Editing a nanobody against a PemK/MazF family toxin

The target is a type II toxin-antitoxin system PemK/MazF family toxin from Actinomycetota.

Target sequence: MRGDVHRLSPRRSSGHEQQGPRYAVVVMADWLSLSTVLVAPTSTSAAGTVYRPEIELQGRTTKVMCEQVTAVDLQRLGPPVSHLTYHELTQVNDALRLVLDLAPTP

Starting nanobody, numbered sequentially along the chain: QVQLVESGGGLVRTGGSLRLSCAASGSISSIDDAKWYRQAPGLQREWIATINSDGSAYYASSVEGRFTGSRENEETVYLYLNNLEPEDTAVYYCEVFIPGRKRSYWGQGTQVTVSS

Predicted complex (target, then binder):
Amino acid sequence: MRGDVHRLSPRRSSGHEQQGPRYAVVVMADWLSLSTVLVAPTSTSAAGTVYRPEIELQGRTTKVMCEQVTAVDLQRLGPPVSHLTYHELTQVNDALRLVLDLAPTP
Amino acid sequence: QVQLVESGGGLVRTGGSLRLSCAASGSISSIDDAKWYRQAPGLQREWIATINSDGSAYYASSVEGRFTGSRENEETVYLYLNNLEPEDTAVYYCEVFIPGRKRSYWGQGTQVTVSS
């Protein structure tokens, strides 16, 4: 579901231990039914900025890195570990519009 | 100042039910979106529910179908705990966002203990 937060499984094919983000927010529209899903990764250590809205995740403030939206295989998503509130998701939507240079909704 | 008060915890037998509440008081009487968490001794805090102001609700898989969130008014969020198991024993916390303060507030927690 859009707004779900998932823990990401490590990529098996990586020869190097490039540890990607441990969590990501689903940002793909719910009507799409694809084998990959668009997600925005989270980070507790990344620098704060207007396109990295803050959310509460498992009792800690983290940043949703909306400038790093990527596609991941659906199989990398376990059960949701959280779901964004309406306020949090609104901030993510605004950040996505900003980083994708989309005009505000009329 | 805004104060959050969780209540409704207690001791129940396996299969029992409880209703937890989280209420804001003080200078701000309305709450917006809320999340519920729990923390068992020696474990990390676990998200269990998100309850939005529009009535939509989302649950962790460990509690879905047994726990139900609802709102009675702009000041109180409820979490109904049904079919409780010993593994549900924890301190339950609410976190609410107050839009006028641009921050979240946490309650002190309410203890739920489920005996076999």
């Amino acid at each position: 579901m859009r707004g779900d937060v998932h823990r990401l499984s490590p990529r098996r094919s990586s020869g190097h231990e490039q540890q990607g983000p441990r969590y990501a927010v689903v940002v793909m529209a719910d009507w799409l039914s694809l084998s990959t899903v668009l997600v925005a990764p989270t980070s507790t250590s990344a620098a704060g900025t207007v396109y990295r809205p803050e959310i509460e995740l498992q009792g800690r403030t983290t940043k949703v890195m909306c400038e790093q939206v990527t596609a991941v295989d659906l199989q990398r998503l376990g059960p949701p570990v959280s779901h964004l509130t309406y306020h949090e998701l609104t901030q993510v939507n605004d950040a996505l519009r900003l980083v994708l240079d989309l005009a505000p909704t009329p | 100042q805004v104060q959050l008060v969780e209540s409704g915890g207690g001791l129940v037998r396996t299969g029992g039910s409880l209703r937890l509440s989280c209420a804001a008081s003080g200078s701000i009487s309305s709450i917006d979106d809320a999340k519920w968490y729990r923390q068992a001794p020696g474990l990390q805090r676990e998200w269990i529910a998100t309850i939005n102001s529009d009535g939509s609700a989302y649950y962790a898989s460990s509690v879905e179908g047994r726990f139900t969130g609802s709102r009675e008014n702009e000041e109180t969020v409820y979490l109904y705990l049904n079919n409780l198991e010993p593994e549900d024993t924890a301190v339950y916390y609410c976190e609410v966002f107050i839009p006028g303060r641009k921050r979240s507030y946490w309650g002190q927690g309410t203890q739920v203990t489920v005996s076999s």

All structures and outcomes here are computed predictions, and binding has not been measured.

What happens when the binder takes the edits Y58→F/G100→R, in CDR2 and CDR3?

Result: Predicted affinity is about the same, so the starting design remains the parent sequence, from which candidates are made until one improves on it. Binder Y58 rests against target H83, and F58 keeps that contact while adding target M1, so the hydroxyl appears dispensable. Neither glycine nor arginine at position 100 engages the target steadily.

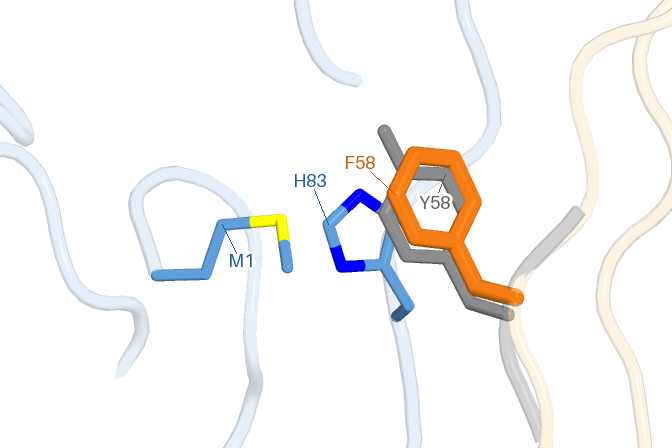
Y58→F beside target M1 and H83, with the old side chain gray, the new one orange and target residues blue. Only one of the repeated predictions is pictured each time, with dashes for its possible hydrogen bonds; the discussion ignores those that don't recur across predictions.

How does the CDR2 pair T50→V/N52→V fare?

Result: It is expected to reduce affinity sharply and is not kept. Binder T50 and N52 hydrogen-bond to the target backbone at H83 and Y86 respectively, and both touch target T85. Valine side chains cannot form such bonds, which may be why no reliable complex is predicted.

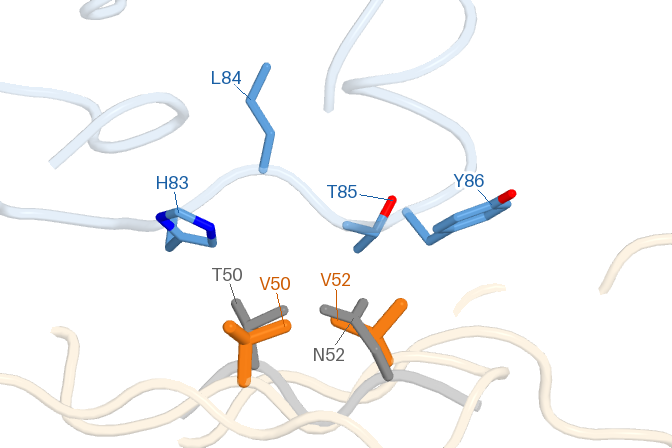
T50→V/N52→V with target H83 through Y86.

What follows from D33→N/T50→S, in CDR1 and CDR2?

Result: Predicted affinity falls steeply, and the binder's placement becomes uncertain. Binder D33 hydrogen-bonds to the backbone of target Y86 and H87, at the start of a helix, where exposed NH groups generally welcome a negative charge. Asparagine lacks that charge, while serine drops a methyl group that may help position 50 fit against target T85. Either loss could matter.

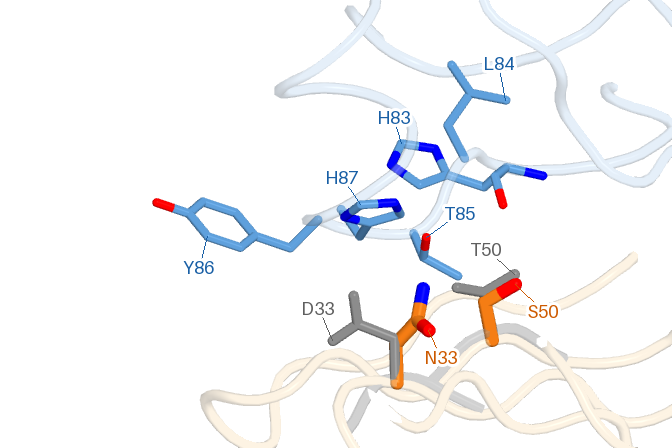
D33→N/T50→S with target H83 through H87.

What do the CDR1 edits D33→E/K35→E do?

Result: A large reduction in affinity is expected. Binder K35 forms a salt bridge with target E88 and a hydrogen bond to the backbone of target E56. Both acids would probably repel glutamate, and a longer side chain at position 33 may overshoot the helix backbone.

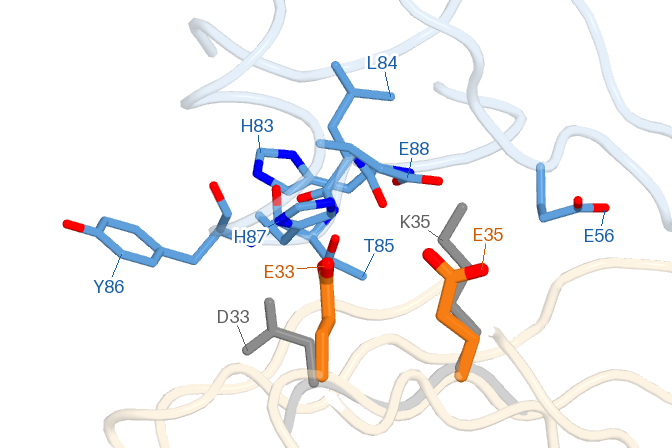
D33→E/K35→E with target E56 and H83 through E88.

How does S30→R/N52→Q/Y58→F/F97→W, spanning all three CDRs, compare?

Result: This candidate is expected to enhance affinity and becomes the parent sequence. Binder Q52 still lies against target T85 and Y86, but its hydrogen bond moves from the backbone of Y86 to that of L84. Binder W97 offers target H87 a larger ring, F58 stays against target H83, and position 30 still makes no lasting contact. The longer amide and broader ring are plausible contributors, though neither is tested alone.

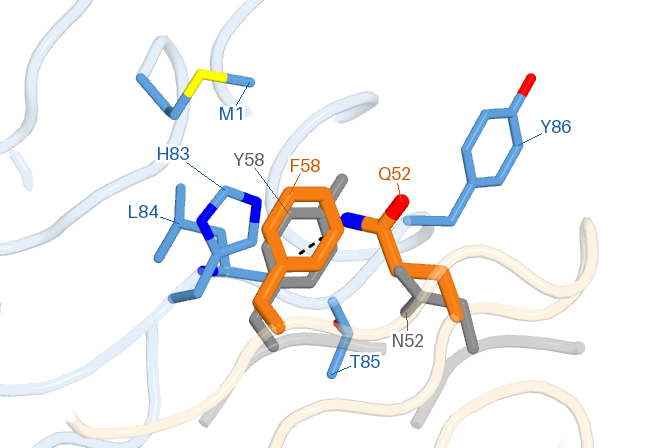
N52→Q/Y58→F with target M1 and H83 through Y86.

What is the effect of K35→N/T50→G/S53→D/F58→L?

Result: The edits are expected to reduce affinity greatly. Asparagine cannot keep the salt bridge to target E88, glycine has no hydroxyl for the backbone of target H83, and leucine removes the ring beside that histidine. Binder S53, in CDR2, only grazes target Y86. With no dependable complex to inspect, the cause cannot be narrowed down.

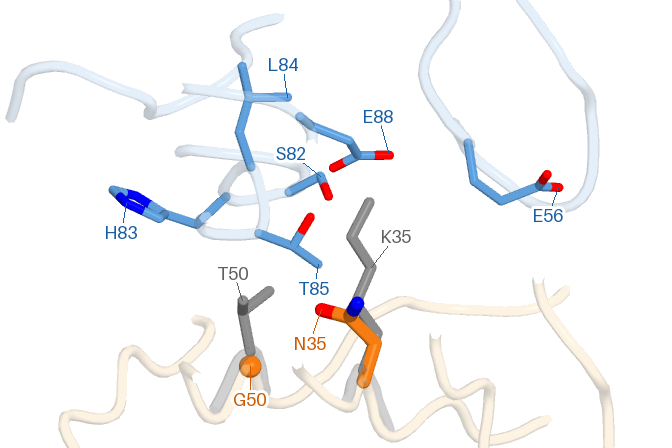
K35→N/T50→G near target E56, H83, T85 and E88.

Where does D33→N/T50→I/S53→N/F58→I leave the binder?

Result: Its modelled affinity is far below that of the parent sequence. Isoleucine is branched like binder T50 but cannot reproduce its side-chain hydrogen bonding at target H83. The charge facing the target helix and the ring at binder position 58 also disappear, so several losses may add up.

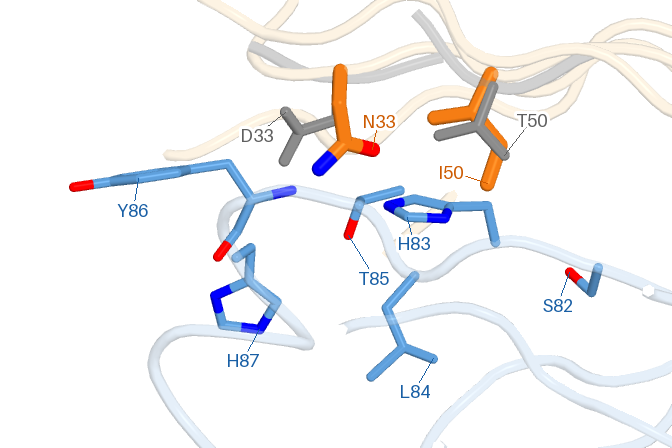
D33→N/T50→I with target S82 through H87.

What about D33→K/S53→H?

Result: This pair is expected to reduce affinity severely. Lysine brings a long, positive side chain to where binder D33 bonds with the target's helix backbone. That seems a likelier cause than altering the faint contact between binder S53 and target Y86.

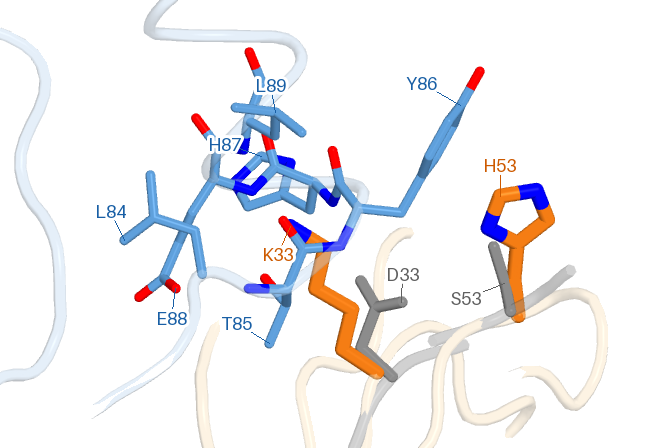
D33→K/S53→H with target L84 through L89.

How does the binder respond to K35→R/S53→D?

Result: Predicted affinity drops a long way. Arginine preserves the positive charge, but its broad tip may not fit where binder K35 meets target E56, T85 and E88. The new acid near target Y86 could also be responsible, so the case against arginine is unsettled.

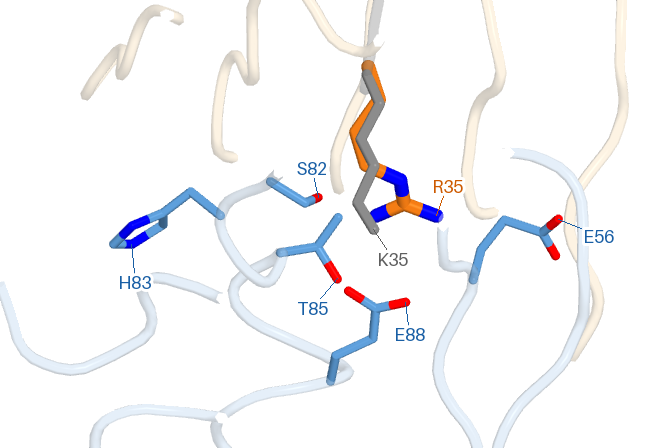
K35→R near target E56, T85 and E88.

What comes of K35→S/Q52→V/S53→I/F58→Q?

Result: Much weaker binding is predicted. Serine is too short and lacks the charge to pair with target E88, valine cannot supply the amide's bond to the backbone of target L84, and glutamine presents no ring to target H83. Any of these could explain why the binder finds no convincing position.

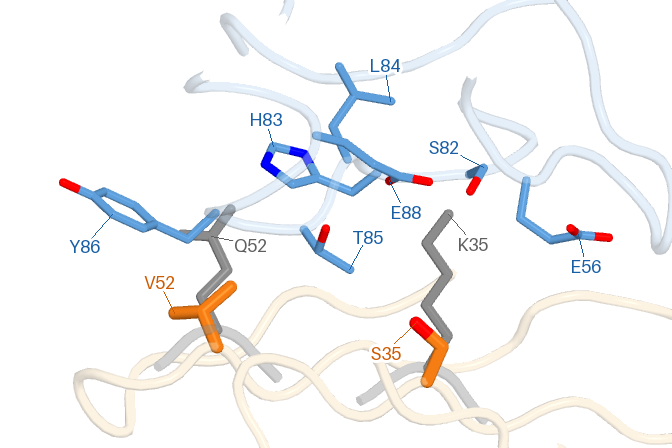
K35→S/Q52→V near target E56, L84, Y86 and E88.

Does T50→I/Q52→M change the prediction?

Result: Yes, it is expected to reduce affinity by a wide margin. Binder T50 and Q52 hydrogen-bond to the target backbone at H83 and L84. As with the earlier valines, nonpolar replacements probably cover this loop without satisfying its polar groups.

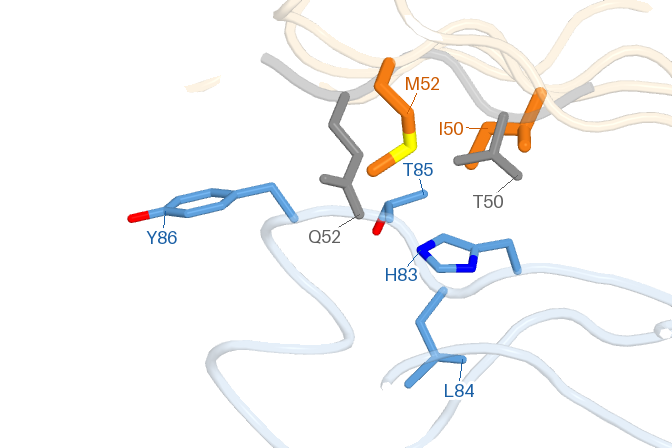
T50→I/Q52→M with target H83 through Y86.

How does K35→N/S53→Q turn out?

Result: A large loss of affinity is expected. Asparagine is polar, but shorter than lysine and neutral, so it gives up the salt bridge with target E88. Because binder S53 hardly reaches target Y86, the edit at position 35 is the stronger suspect.

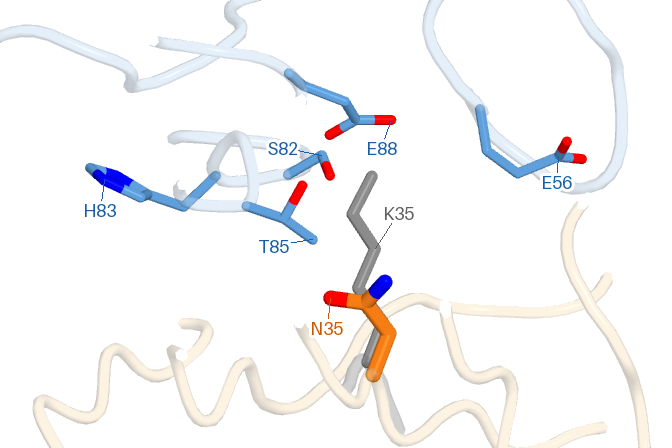
K35→N near target E56, T85 and E88.

What does F58→Y/W97→Y bring?

Result: Affinity is expected to be essentially unchanged, and the parent sequence stays. Binder Y58 keeps the contact with target H83 and adds M1, while Y97 takes the tryptophan's place against target H87. Both positions seem to accept different aromatic rings.

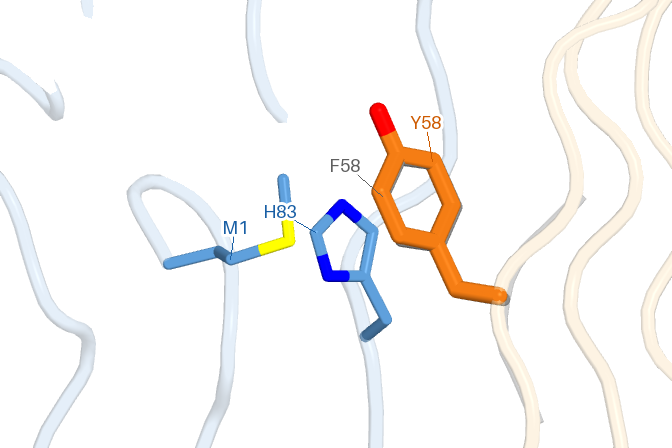
F58→Y with target M1 and H83.

What happens with S53→R/F58→W?

Result: The pair is expected to enhance affinity and is carried into the parent sequence. Where serine only brushes target Y86, binder R53 lies against it, perhaps because a long, positive side chain suits an aromatic face. Binder W58 contacts target H83 as phenylalanine does. The fuller contact points to arginine, but the two edits are not separated.

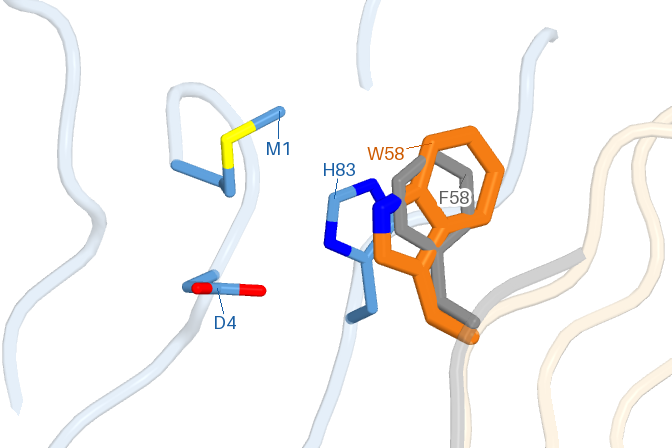
F58→W with target M1, D4 and H83.

How does W58→F/E95→Q, in CDR2 and CDR3, fare?

Result: Enhanced affinity is expected, making this the new parent sequence. Binder E95 sits close to target E56, acid against acid, and Q95 keeps the contact without the charge. Target E56 now gains a salt bridge with binder K35, plus a hydrogen bond and close contact with binder framework residue Y37. Relief of repulsion is a likely explanation, although F58, touching target M1 as well as H83, may contribute.

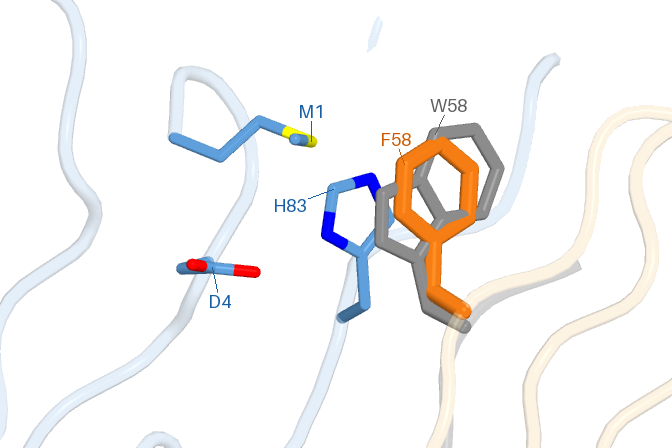
W58→F with target M1, D4 and H83.

What is the outcome of D33→F/F58→V?

Result: These edits are expected to reduce affinity drastically. Phenylalanine cannot replace the hydrogen bonds from binder D33 to target Y86 and H87, and it may crowd the helix. Valine is probably too small to span target M1 and H83.

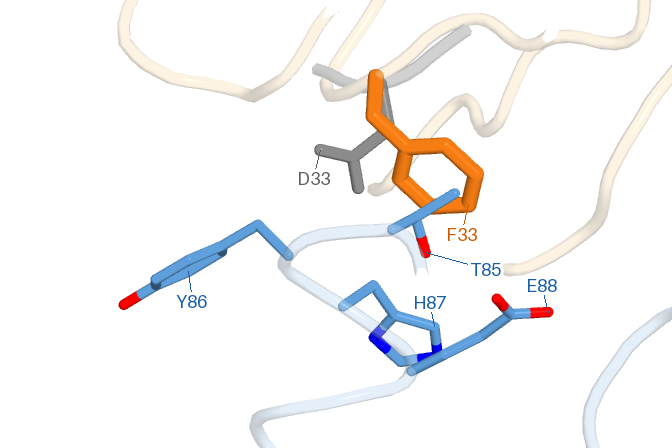
D33→F with target T85 through E88.

How does K35→S/F58→L compare with the parent sequence?

Result: Its computed affinity is far lower. Binder K35 now pairs with both target E56 and E88, and serine would leave those acids without that counter-charge. Leucine stays hydrophobic but may fit target M1 and H83 less well than a flat ring.

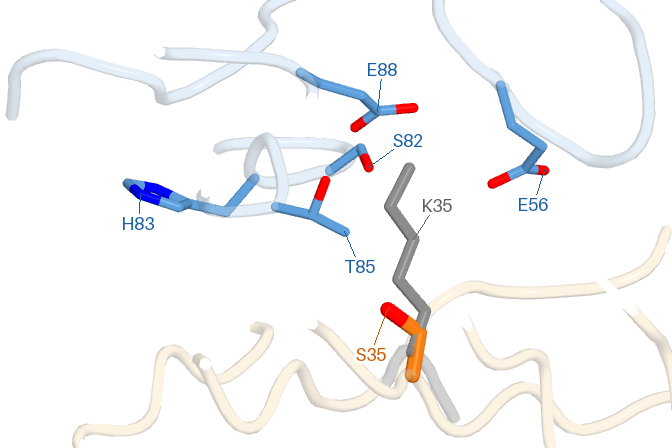
K35→S near target E56, T85 and E88.

What follows from Q52→L/R53→E/F58→E/W97→D?

Result: The combination is expected to reduce affinity heavily. Leucine forfeits the bond to the backbone of target L84, and acids replace the side chains covering target Y86, H83 and H87. Lost packing and added negative charge near an acidic patch may both count, even with binder D33, K35 and T50 intact.

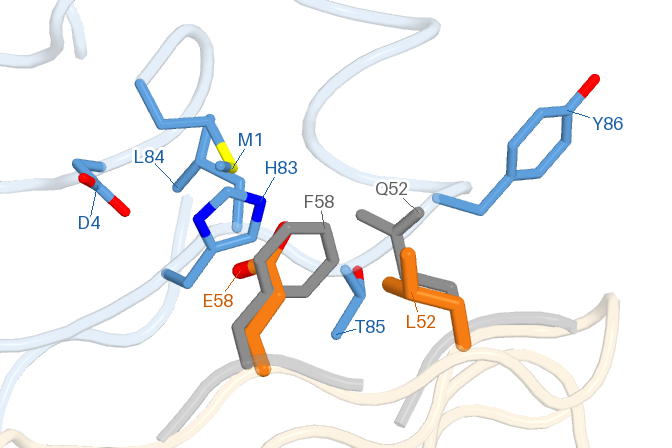
Q52→L/F58→E with target M1, D4 and H83 through Y86.

What does D33→Q/K35→N/T50→I/W97→Q do?

Result: Predicted affinity is greatly reduced, and no trustworthy complex emerges. The binder loses its acid at the target helix, its lysine between target E56 and E88, its hydroxyl at target H83 and its ring at target H87. The share of each loss is unknown.

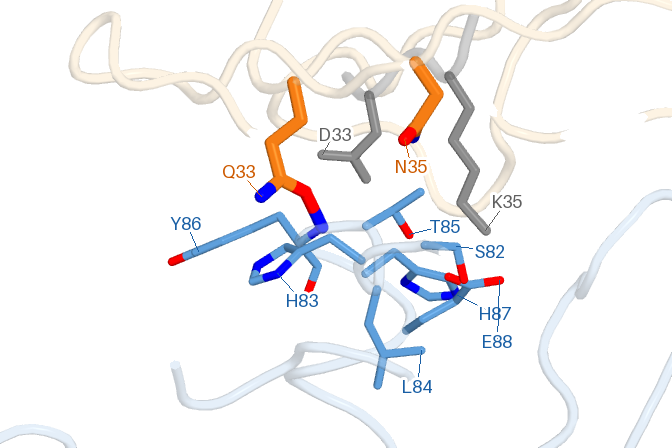
D33→Q/K35→N with target S82 through E88.

The best design is the W58→F/E95→Q candidate, which is expected to enhance affinity greatly over the starting nanobody. Altogether it carries S30→R/N52→Q/S53→R/Y58→F/E95→Q/F97→W.

Final sequence: QVQLVESGGGLVRTGGSLRLSCAASGSISRIDDAKWYRQAPGLQREWIATIQRDGSAFYASSVEGRFTGSRENEETVYLYLNNLEPEDTAVYYCQVWIPGRKRSYWGQGTQVTVSS

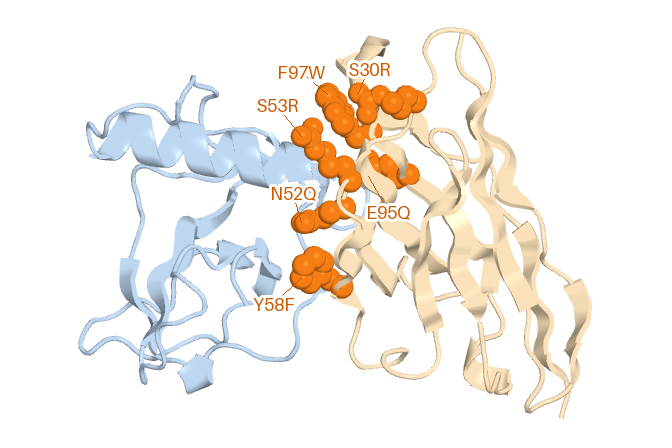
The final complex, with the target pale blue, the binder pale orange and side chains that differ from the start as orange spheres.

The predictions favor a binder that meets the target backbone from H83 to H87 with polar side chains: aspartate at position 33 for the start of the helix, threonine at 50 for H83, and an amide at 52, where glutamine reaches L84. For the target's acidic E56 and E88, they favor lysine at binder position 35, with neutral Q95 and the hydrogen-bonding Y37 beside E56.

Around this polar center, large side chains are favored: an aromatic ring at binder position 58 against target H83, another at 97 against target H87, and arginine at 53 against target Y86. The binder's framework adds W47, against target V81 to H83, and W106, against target E56 and G59, though neither is tested by an edit.

The predictions argue against replacing binder D33, K35 or T50, even with similar residues, and against a nonpolar side chain at 52, non-aromatic ones at 58 and 97, or acids facing target E56 and E88. Every candidate combines edits, so these preferences are inferred from patterns across candidates.